Interviewer: Which surface does this nanobody cover on its target, a plasmid pRiA4b Orf3-like domain-containing protein from Flavobacteriales?

Target: MVIKFRILLDTEKNVFRDIEIEDSQTFEALHYSILDAFEWEADEMASFYASNEDWEKGDEIPLMDIQEEFGPKSLKIMSQIKLSDLINEVGQKYIYVFDFLLMWCFYVDVLEIKAAEEGIDYPQLTMIYGDVPNRTEKAPVDFSGEKDESTLDDEEDNEDDDDFNFDDLINN

Starting nanobody: QVQLVESGGGLVRTGGSLRLSCAASGSISSSLFFKWYRQAPGLQREWIATISPGGNTYYASSVEGRFTGSRENEETVYLYLNNLEPEDTAVYYCEVFVLRTGQSYWGQGTQVTVSS

Predicted complex (target, then binder):
């Protein structure tokens, strides 16, 4: 089967790509296909997160396991999971995060699951909308009403950001 | 077909505040990306804010720090207009982008008038 994904970059403008890929491929293959469609090099860390209708981040599928889990059954990286292992229904959602310093986020929606067409080479880019921004520059964080030292509630901020705490990365 | 209704416009004095709302109806349960624009008489329509489904917000430099967008739910967003100046007088429009269909829809606008 082939899965058609719509992949929207989280930015001020509407920028999206549609990708068709065989469901026998892995989440790692999808990772490369997304970056190729957005004309970005695959040279940074990345993760998929299973998501829901509210776009909340669920279970993570990292590109690589930096925190080696104990035992073989605990490896859940992109290269070890086929799309068909987790995706079987139109409307399933993922968040794809690329570059954990800049935190480029993509909304990934399953538009269609269909039979592969003869004579088509998958993966295939089937829709291009909007211009891709410069990946190395993201809009600066707005500091109006800037938090200074803080502190009292920095630990409480982590329930919202399971994956990273960028608030501690104030480049000094 | 999706329909948008903007509301909350009106007449306000310089330095005043308003809350605009944009509600999508007749819609599907797809993810909705809301954007705010404004158009003063004789000028081109200007993008001013974007509100993503995940709650991330983006602003044009002309309004950053004074205007704040928020999402109430999947189908309704607000734009808080603070420290209004006469130059903010315009018709304010909402656009919604429906992710699944790739279609954008526009409201008819709500008038904001800032008096000195």
């Amino acid at each position: 089967m082939v899965i058609k994904f719509r992949i929207l970059l989280d930015t001020e403008k509407n920028v999206f790509r549609d990708i068709e890929i065989e469901d026998s491929q892995t989440f790692e293959a999808l990772h490369y296909s997304i970056l190729d469609a957005f004309e970005w090099e695959a040279d940074e860390m990345a993760s998929f997160y299973a998501s829901n209708e509210d776009w909340e981040k669920g279970d993570e599928i990292p590109l690589m396991d930096i925190q080696e889990e104990f035992g073989p059954k605990s490896l859940k990286i992109m290269s070890q999971i086929k799309l068909s292992d987790l995706i079987n229904e139109v409307g399933q959602k993922y968040i794809y995060v690329f570059d954990f310093l800049l935190m480029w986020c993509f909304y990934v929606d399953v538009l269609e699951i269909k039979a592969a067409e003869e004579g088509i080479d998958y993966p295939q880019l089937t829709m291009i909308y909007g211009d891709v921004p410069n990946r190395t520059e993201k809009a600066p964080v707005d500091f109006s009403g800037e938090k200074d030292e803080s502190t009292l509630d920095d630990e409480e901020d982590n329930e919202d950001d399971d994956d990273f705490n960028f608030d501690d990365l104030i480049n000094n | 077909q999706v329909q948008l209704v903007e509301s909350g416009g009106g007449l306000v004095r310089t330095g005043g505040s308003l809350r605009l709302s944009c509600a999508a109806s007749g819609s599907i349960s797809s993810s909705l990306f809301f954007k705010w624009y404004r158009q003063a008489p004789g000028l081109q329509r200007e993008w001013i804010a974007t509100i993503s489904p995940g709650g991330n917000t983006y602003y044009a430099s002309s309004v950053e720090g004074r205007f704040t967008g928020s999402r109430e739910n999947e189908e309704t967003v607000y734009l808080y207009l603070n420290n209004l100046e006469p130059e903010d007088t315009a018709v304010y429009y909402c656009e919604v982008f429906v992710l699944r269909t790739g279609q954008s829809y526009w409201g008819q606008g709500t008038q904001v008038t800032v008096s000195s």

Designer: It covers the target's strand residues Arg6, Leu8, Phe16, Tyr107 and Asp109, the loop from Asp10 to Asn14, and Trp55. Numbering is sequential, without an antibody scheme. All structures and outcomes here come from computation, not measurement.

Interviewer: Substitutions are in the nanobody, each mutant built on the best design so far. What is expected of p.Phe97Leu, p.Arg100Ala and p.Ser104Arg?

Designer: Predicted binding is greatly impaired, with no reliable pose. In CDR3, Phe97 lay against the target's Leu8, Asn14 and Phe16, and Arg100 formed a salt bridge with its Asp109. Ser104 was peripheral. No substitution can be blamed individually.

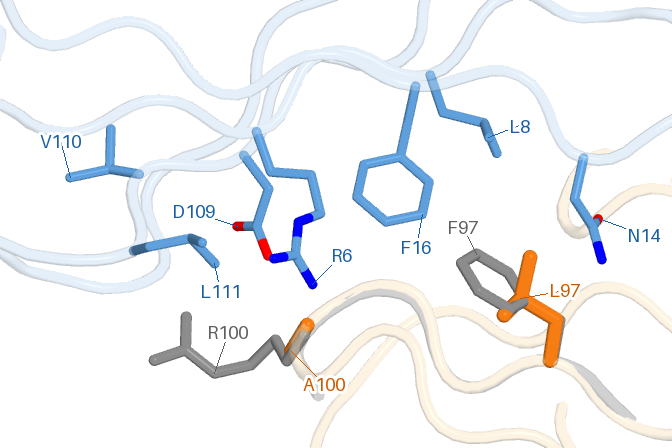
Substitutions p.Arg100Ala and p.Phe97Leu overlaid on the earlier pose near Arg6, Phe16 and Asp109, with old side chains gray, new ones orange and target residues blue. Here and below, any dashes link polar atoms that lie close in one sampled model; the text follows the consensus of the predictions, so the two can differ.

Interviewer: Would p.Tyr58Val, p.Leu99Pro and p.Gly102Pro raise or lower binding?

Designer: Lower it sharply, the prediction says, leaving placement uncertain. Tyr58 in CDR2 touched the target's Asp10, and Leu99's backbone hydrogen-bonded to its Arg6. Two prolines may distort CDR3.

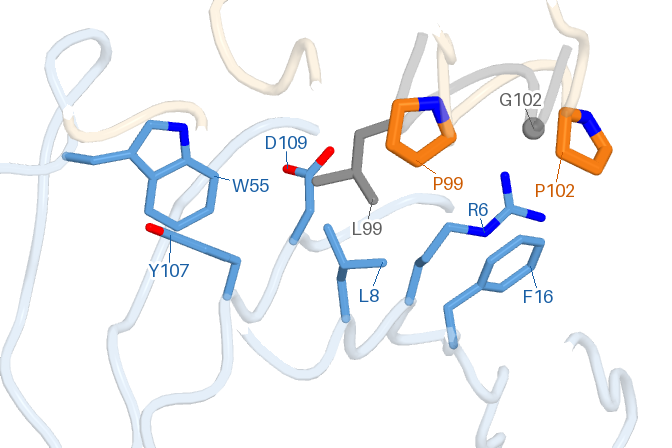
Substitutions p.Leu99Pro and p.Gly102Pro on the earlier pose, near target Arg6, Leu8 and Phe16.

Interviewer: With p.Leu99Gly, is binding tightened or loosened?

Designer: Seemingly neither, as modelled. Glycine gives up leucine's side-chain packing but keeps the backbone bond to the target's Arg6. The pose shifts, and Ser30 takes over from Ser31 at the target's Trp55, perhaps compensating. Leucine stays.

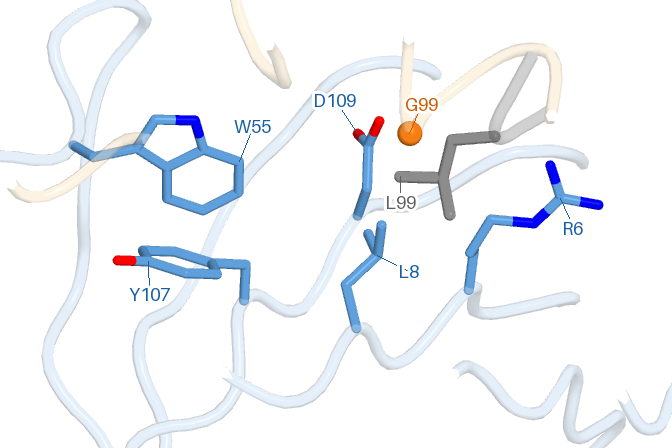
Substitution p.Leu99Gly beside target Arg6, Leu8 and Trp55.

Interviewer: What is the outlook for p.Phe33Val, p.Tyr58His and p.Arg100Asn?

Designer: Predicted binding improves, making this the best design so far. His58 hydrogen-bonds to the target's Asp10 and also reaches Thr11 and Glu12; a polar ring plausibly suits that acidic loop. Val33 in CDR1 surrenders most of phenylalanine's packing, while Ser52 and Pro53 gain contact with the target's Tyr107 and Leu8, respectively. Asn100 loses the salt bridge. The three share the credit.

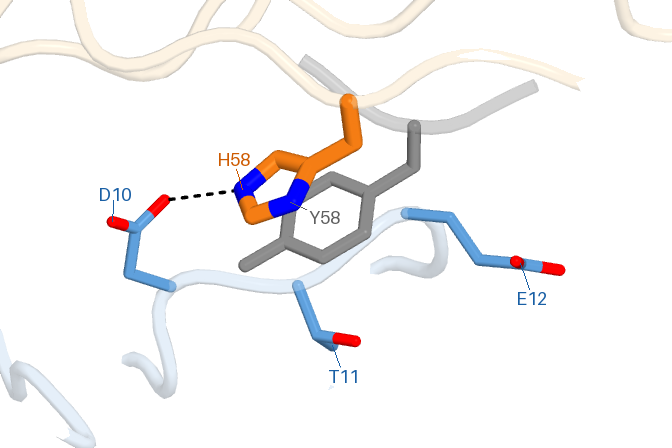
Substitution p.Tyr58His beside target Asp10, Thr11 and Glu12.

Interviewer: Do p.Lys35Ser, p.Thr50Tyr and p.Leu99Ile push binding up or down?

Designer: Down, most likely, in the model. Lys35 and Thr50 both hydrogen-bonded to the target's Glu12 backbone. Ser35 makes no lasting contact, while Tyr50 bonds to the target's Lys13 and Asn14 instead. Ile99 misses its Phe16, and Ser52 trades its Asp10 for Tyr107. The new bonds apparently don't repay the losses.

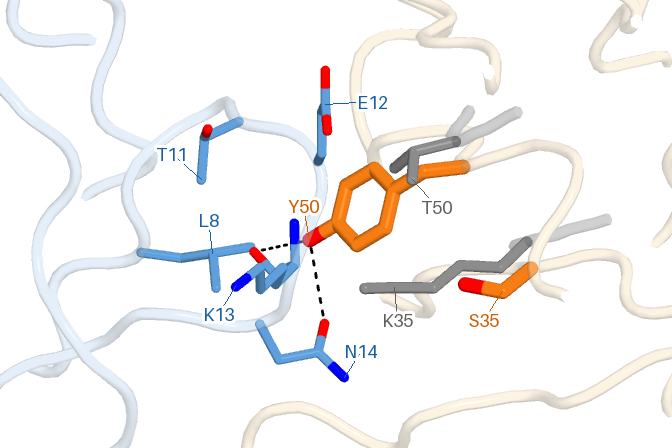
Substitutions p.Thr50Tyr and p.Lys35Ser near target Glu12, Lys13 and Asn14.

Interviewer: Is the hold tighter or looser with p.Ser31Asp, p.Gly55Val and p.Phe97Tyr?

Designer: Far looser, by prediction, and no convincing pose emerges. Ser31 in CDR1 hydrogen-bonded to the target's Trp55, whereas Gly55 had no stable partner. Added charge at 31 or a hydroxyl at 97 could be responsible, as could a strained CDR2.

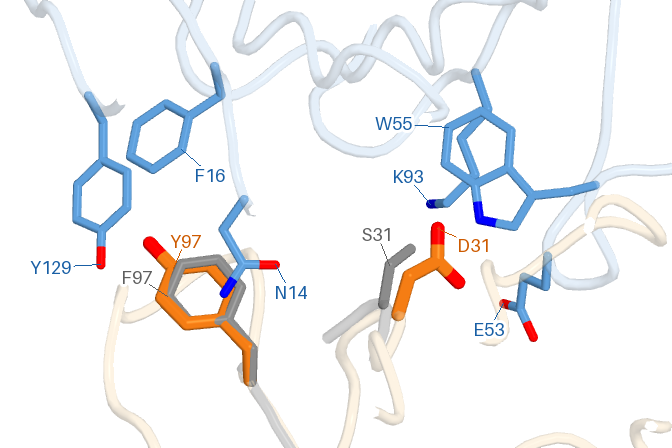
Substitutions p.Ser31Asp and p.Phe97Tyr on the earlier pose, near target Phe16, Glu53 and Trp55.

Interviewer: What is expected of p.Lys35Tyr?

Designer: Computed binding improves, and this becomes the best design so far. Lysine's hydrogen bonds to the target's Glu12 backbone and Asn14 give way to a ring resting against Lys13 and Asn14. Neutral packing may suit a lysine neighbour better than another positive charge. The gain comes despite a shift that breaks Asn100's backbone bond to the target's Arg6.

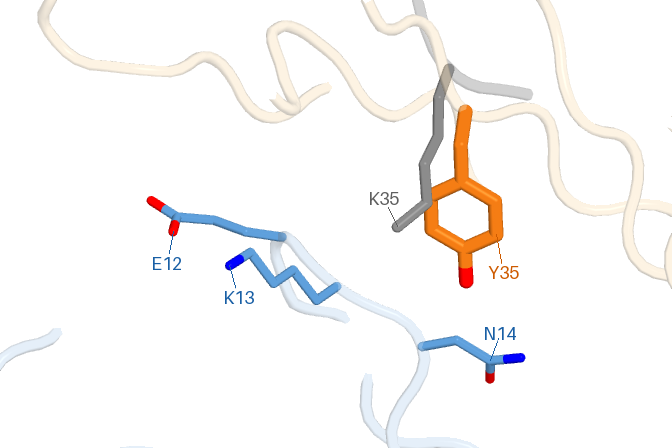
Substitution p.Lys35Tyr beside target Glu12, Lys13 and Asn14.

Interviewer: Would p.Gly54Trp raise or lower binding?

Designer: Lower it greatly, according to the model. Glycine in CDR2 only grazed the target, while tryptophan contacts its Trp55, Ile95 and Tyr107. However, Ser52 loses its bond to the target's Asp10, and Pro53 leaves its Leu8. The bulk seems to dislodge more valuable contacts.

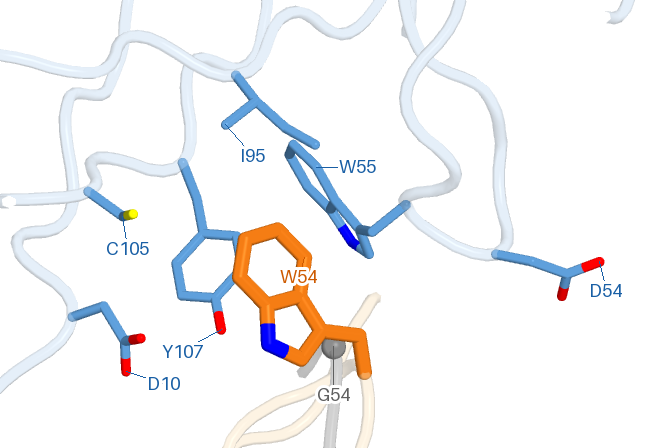
Substitution p.Gly54Trp near target Trp55, Ile95 and Tyr107.

Interviewer: Does p.Asn100Asp tighten or loosen it?

Designer: Neither, by the look of the prediction. Asparagine hardly reached the target, and aspartate sits near its like-charged Asp109 without evident cost, perhaps because this edge is exposed to water. Asparagine stays.

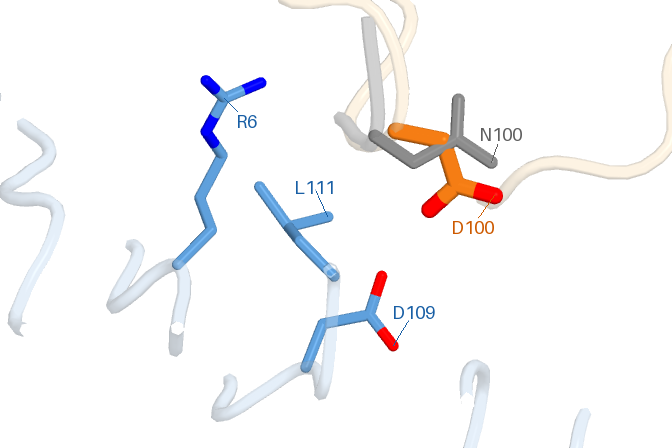
Substitution p.Asn100Asp near target Arg6, Asp109 and Leu111, with the old binder laid onto the new pose.

Interviewer: What is the outlook for p.Tyr35Lys, p.Gly54Ser and p.Asn56Asp?

Designer: Binding is predicted to be impaired. Lys35 regains its hydrogen bonds, and Ser54 adds one to the target's Tyr107. But the favorable Tyr35 is gone, and Asn56's bond to the target's Asp10 becomes a meeting of negative charges. Both may contribute.

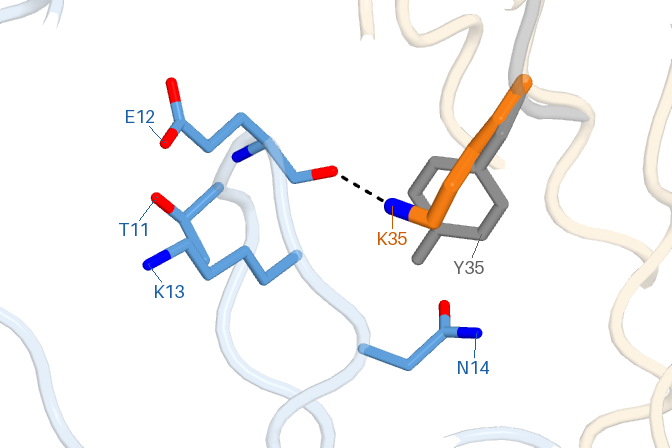
Substitution p.Tyr35Lys near target Glu12, Lys13 and Asn14, with the old binder laid onto the new pose.

Interviewer: Up or down with p.Asn56Ser, p.His58Phe and p.Phe97Asp?

Designer: Steeply down in predicted binding, without a dependable pose. Asn56 and His58 both bonded to the target's Asp10; serine is shorter, and phenylalanine's ring cannot make that bond. Asp97 also replaces the ring beside the target's Phe16 with a charge.

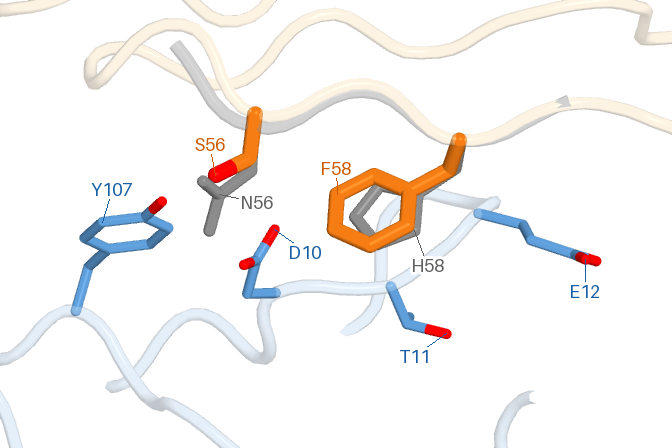
Substitutions p.His58Phe and p.Asn56Ser on the earlier pose, near target Asp10, Thr11 and Glu12.

Interviewer: Tighter or looser with p.Thr50Val, p.Tyr59Arg and p.Gly102Leu?

Designer: Much looser, as computed, and the binder cannot be placed with confidence. Valine has threonine's shape without the hydroxyl that presumably bonds to the target's Glu12 backbone. Tyr59 and Gly102 scarcely met the target, but changing them could affect loop shape.

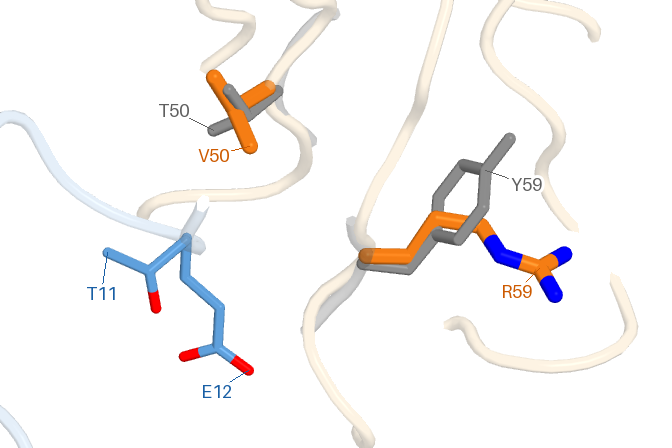
Substitutions p.Thr50Val and p.Tyr59Arg on the earlier pose, near target Thr11 and Glu12.

Interviewer: What is expected of p.Ser31Arg?

Designer: Severely impaired binding is predicted, with no trustworthy pose. Serine both touched and hydrogen-bonded to the target's Trp55. The mutant carrying aspartate here also fared badly, so this spot may need something small and neutral.

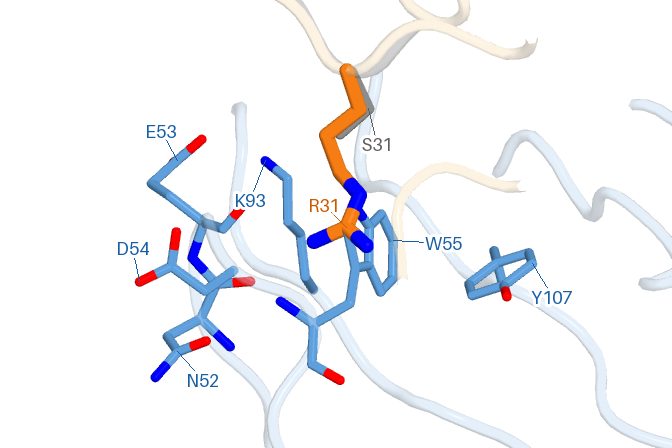
Substitution p.Ser31Arg on the earlier pose, near target Glu53, Trp55 and Lys93.

Interviewer: Would p.Phe97Met raise or lower binding?

Designer: Lower it substantially, in the model. Methionine keeps none of the ring's steady contact with the target's Asn14 and Phe16. The pose shifts, costing Ser31 its packing and Ser52 its hydrogen bond. Hydrophobicity alone seems insufficient; the flat ring probably helps seat the binder.

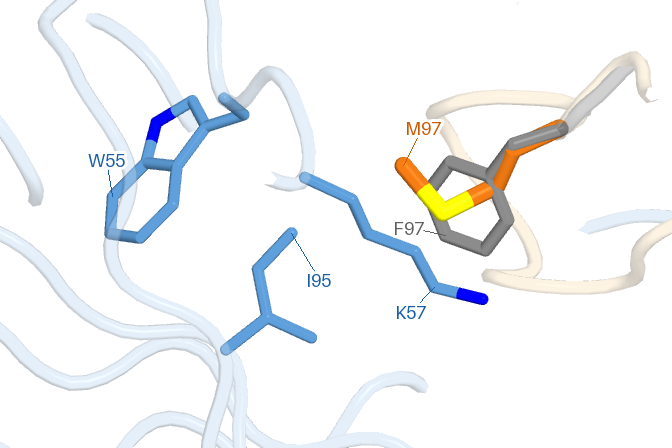
Substitution p.Phe97Met with target Trp55, Lys57 and Ile95, the old binder laid onto the new pose.

Interviewer: Is binding tightened or loosened by p.His58Tyr, p.Phe97Leu and p.Ser104Arg?

Designer: Greatly loosened, by prediction, with the pose unresolved. His58's bond to the target's Asp10 and Phe97's ring are both replaced; Ser104 had no regular contact. The starting design tolerated Tyr58, so I suspect position 97 more, though this mutant doesn't isolate it.

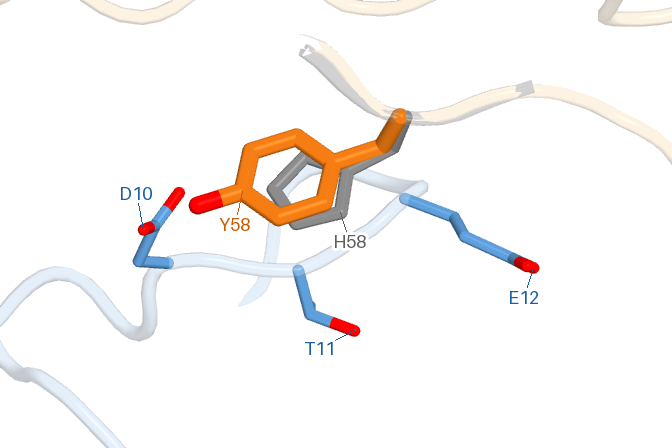
Substitution p.His58Tyr on the earlier pose, beside target Asp10, Thr11 and Glu12.

Interviewer: Which design is best overall?

Designer: The one carrying p.Phe33Val, p.Lys35Tyr, p.Tyr58His and p.Arg100Asn. Its interface is confidently modelled, and its predicted binding far exceeds the starting design's.

Final nanobody: QVQLVESGGGLVRTGGSLRLSCAASGSISSSLVFYWYRQAPGLQREWIATISPGGNTHYASSVEGRFTGSRENEETVYLYLNNLEPEDTAVYYCEVFVLNTGQSYWGQGTQVTVSS

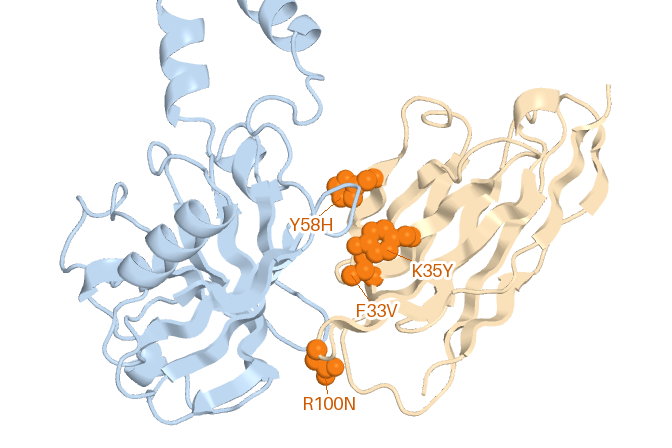
The whole final complex, target pale blue and binder pale orange, with side chains that differ from the start as orange spheres.

Interviewer: What does this target want from a binder?

Designer: The predictions favor neutral hydrogen-bonding partners along its acidic loop: the binder's Ser52, Asn56 and His58 at Asp10, and Thr50 and framework Trp47 at the Glu12 backbone. They favor rings beside that, Tyr35 against the target's Lys13 and Asn14, and Phe97 against its Asn14 and Phe16. Small Ser31 suits the target's Trp55, and Pro53 fits against its Leu8, Trp55 and Tyr107. At binder position 99, the backbone bond to the target's Arg6 may matter more than the side chain, and position 100 seems tolerant.

They argue against replacing Phe97, a long charged side chain at 31 or bulk at 54. Less certainly, they discourage an acid facing the target's Asp10 and prolines in CDR3. Extra contacts appear to help only when the existing anchors stay seated.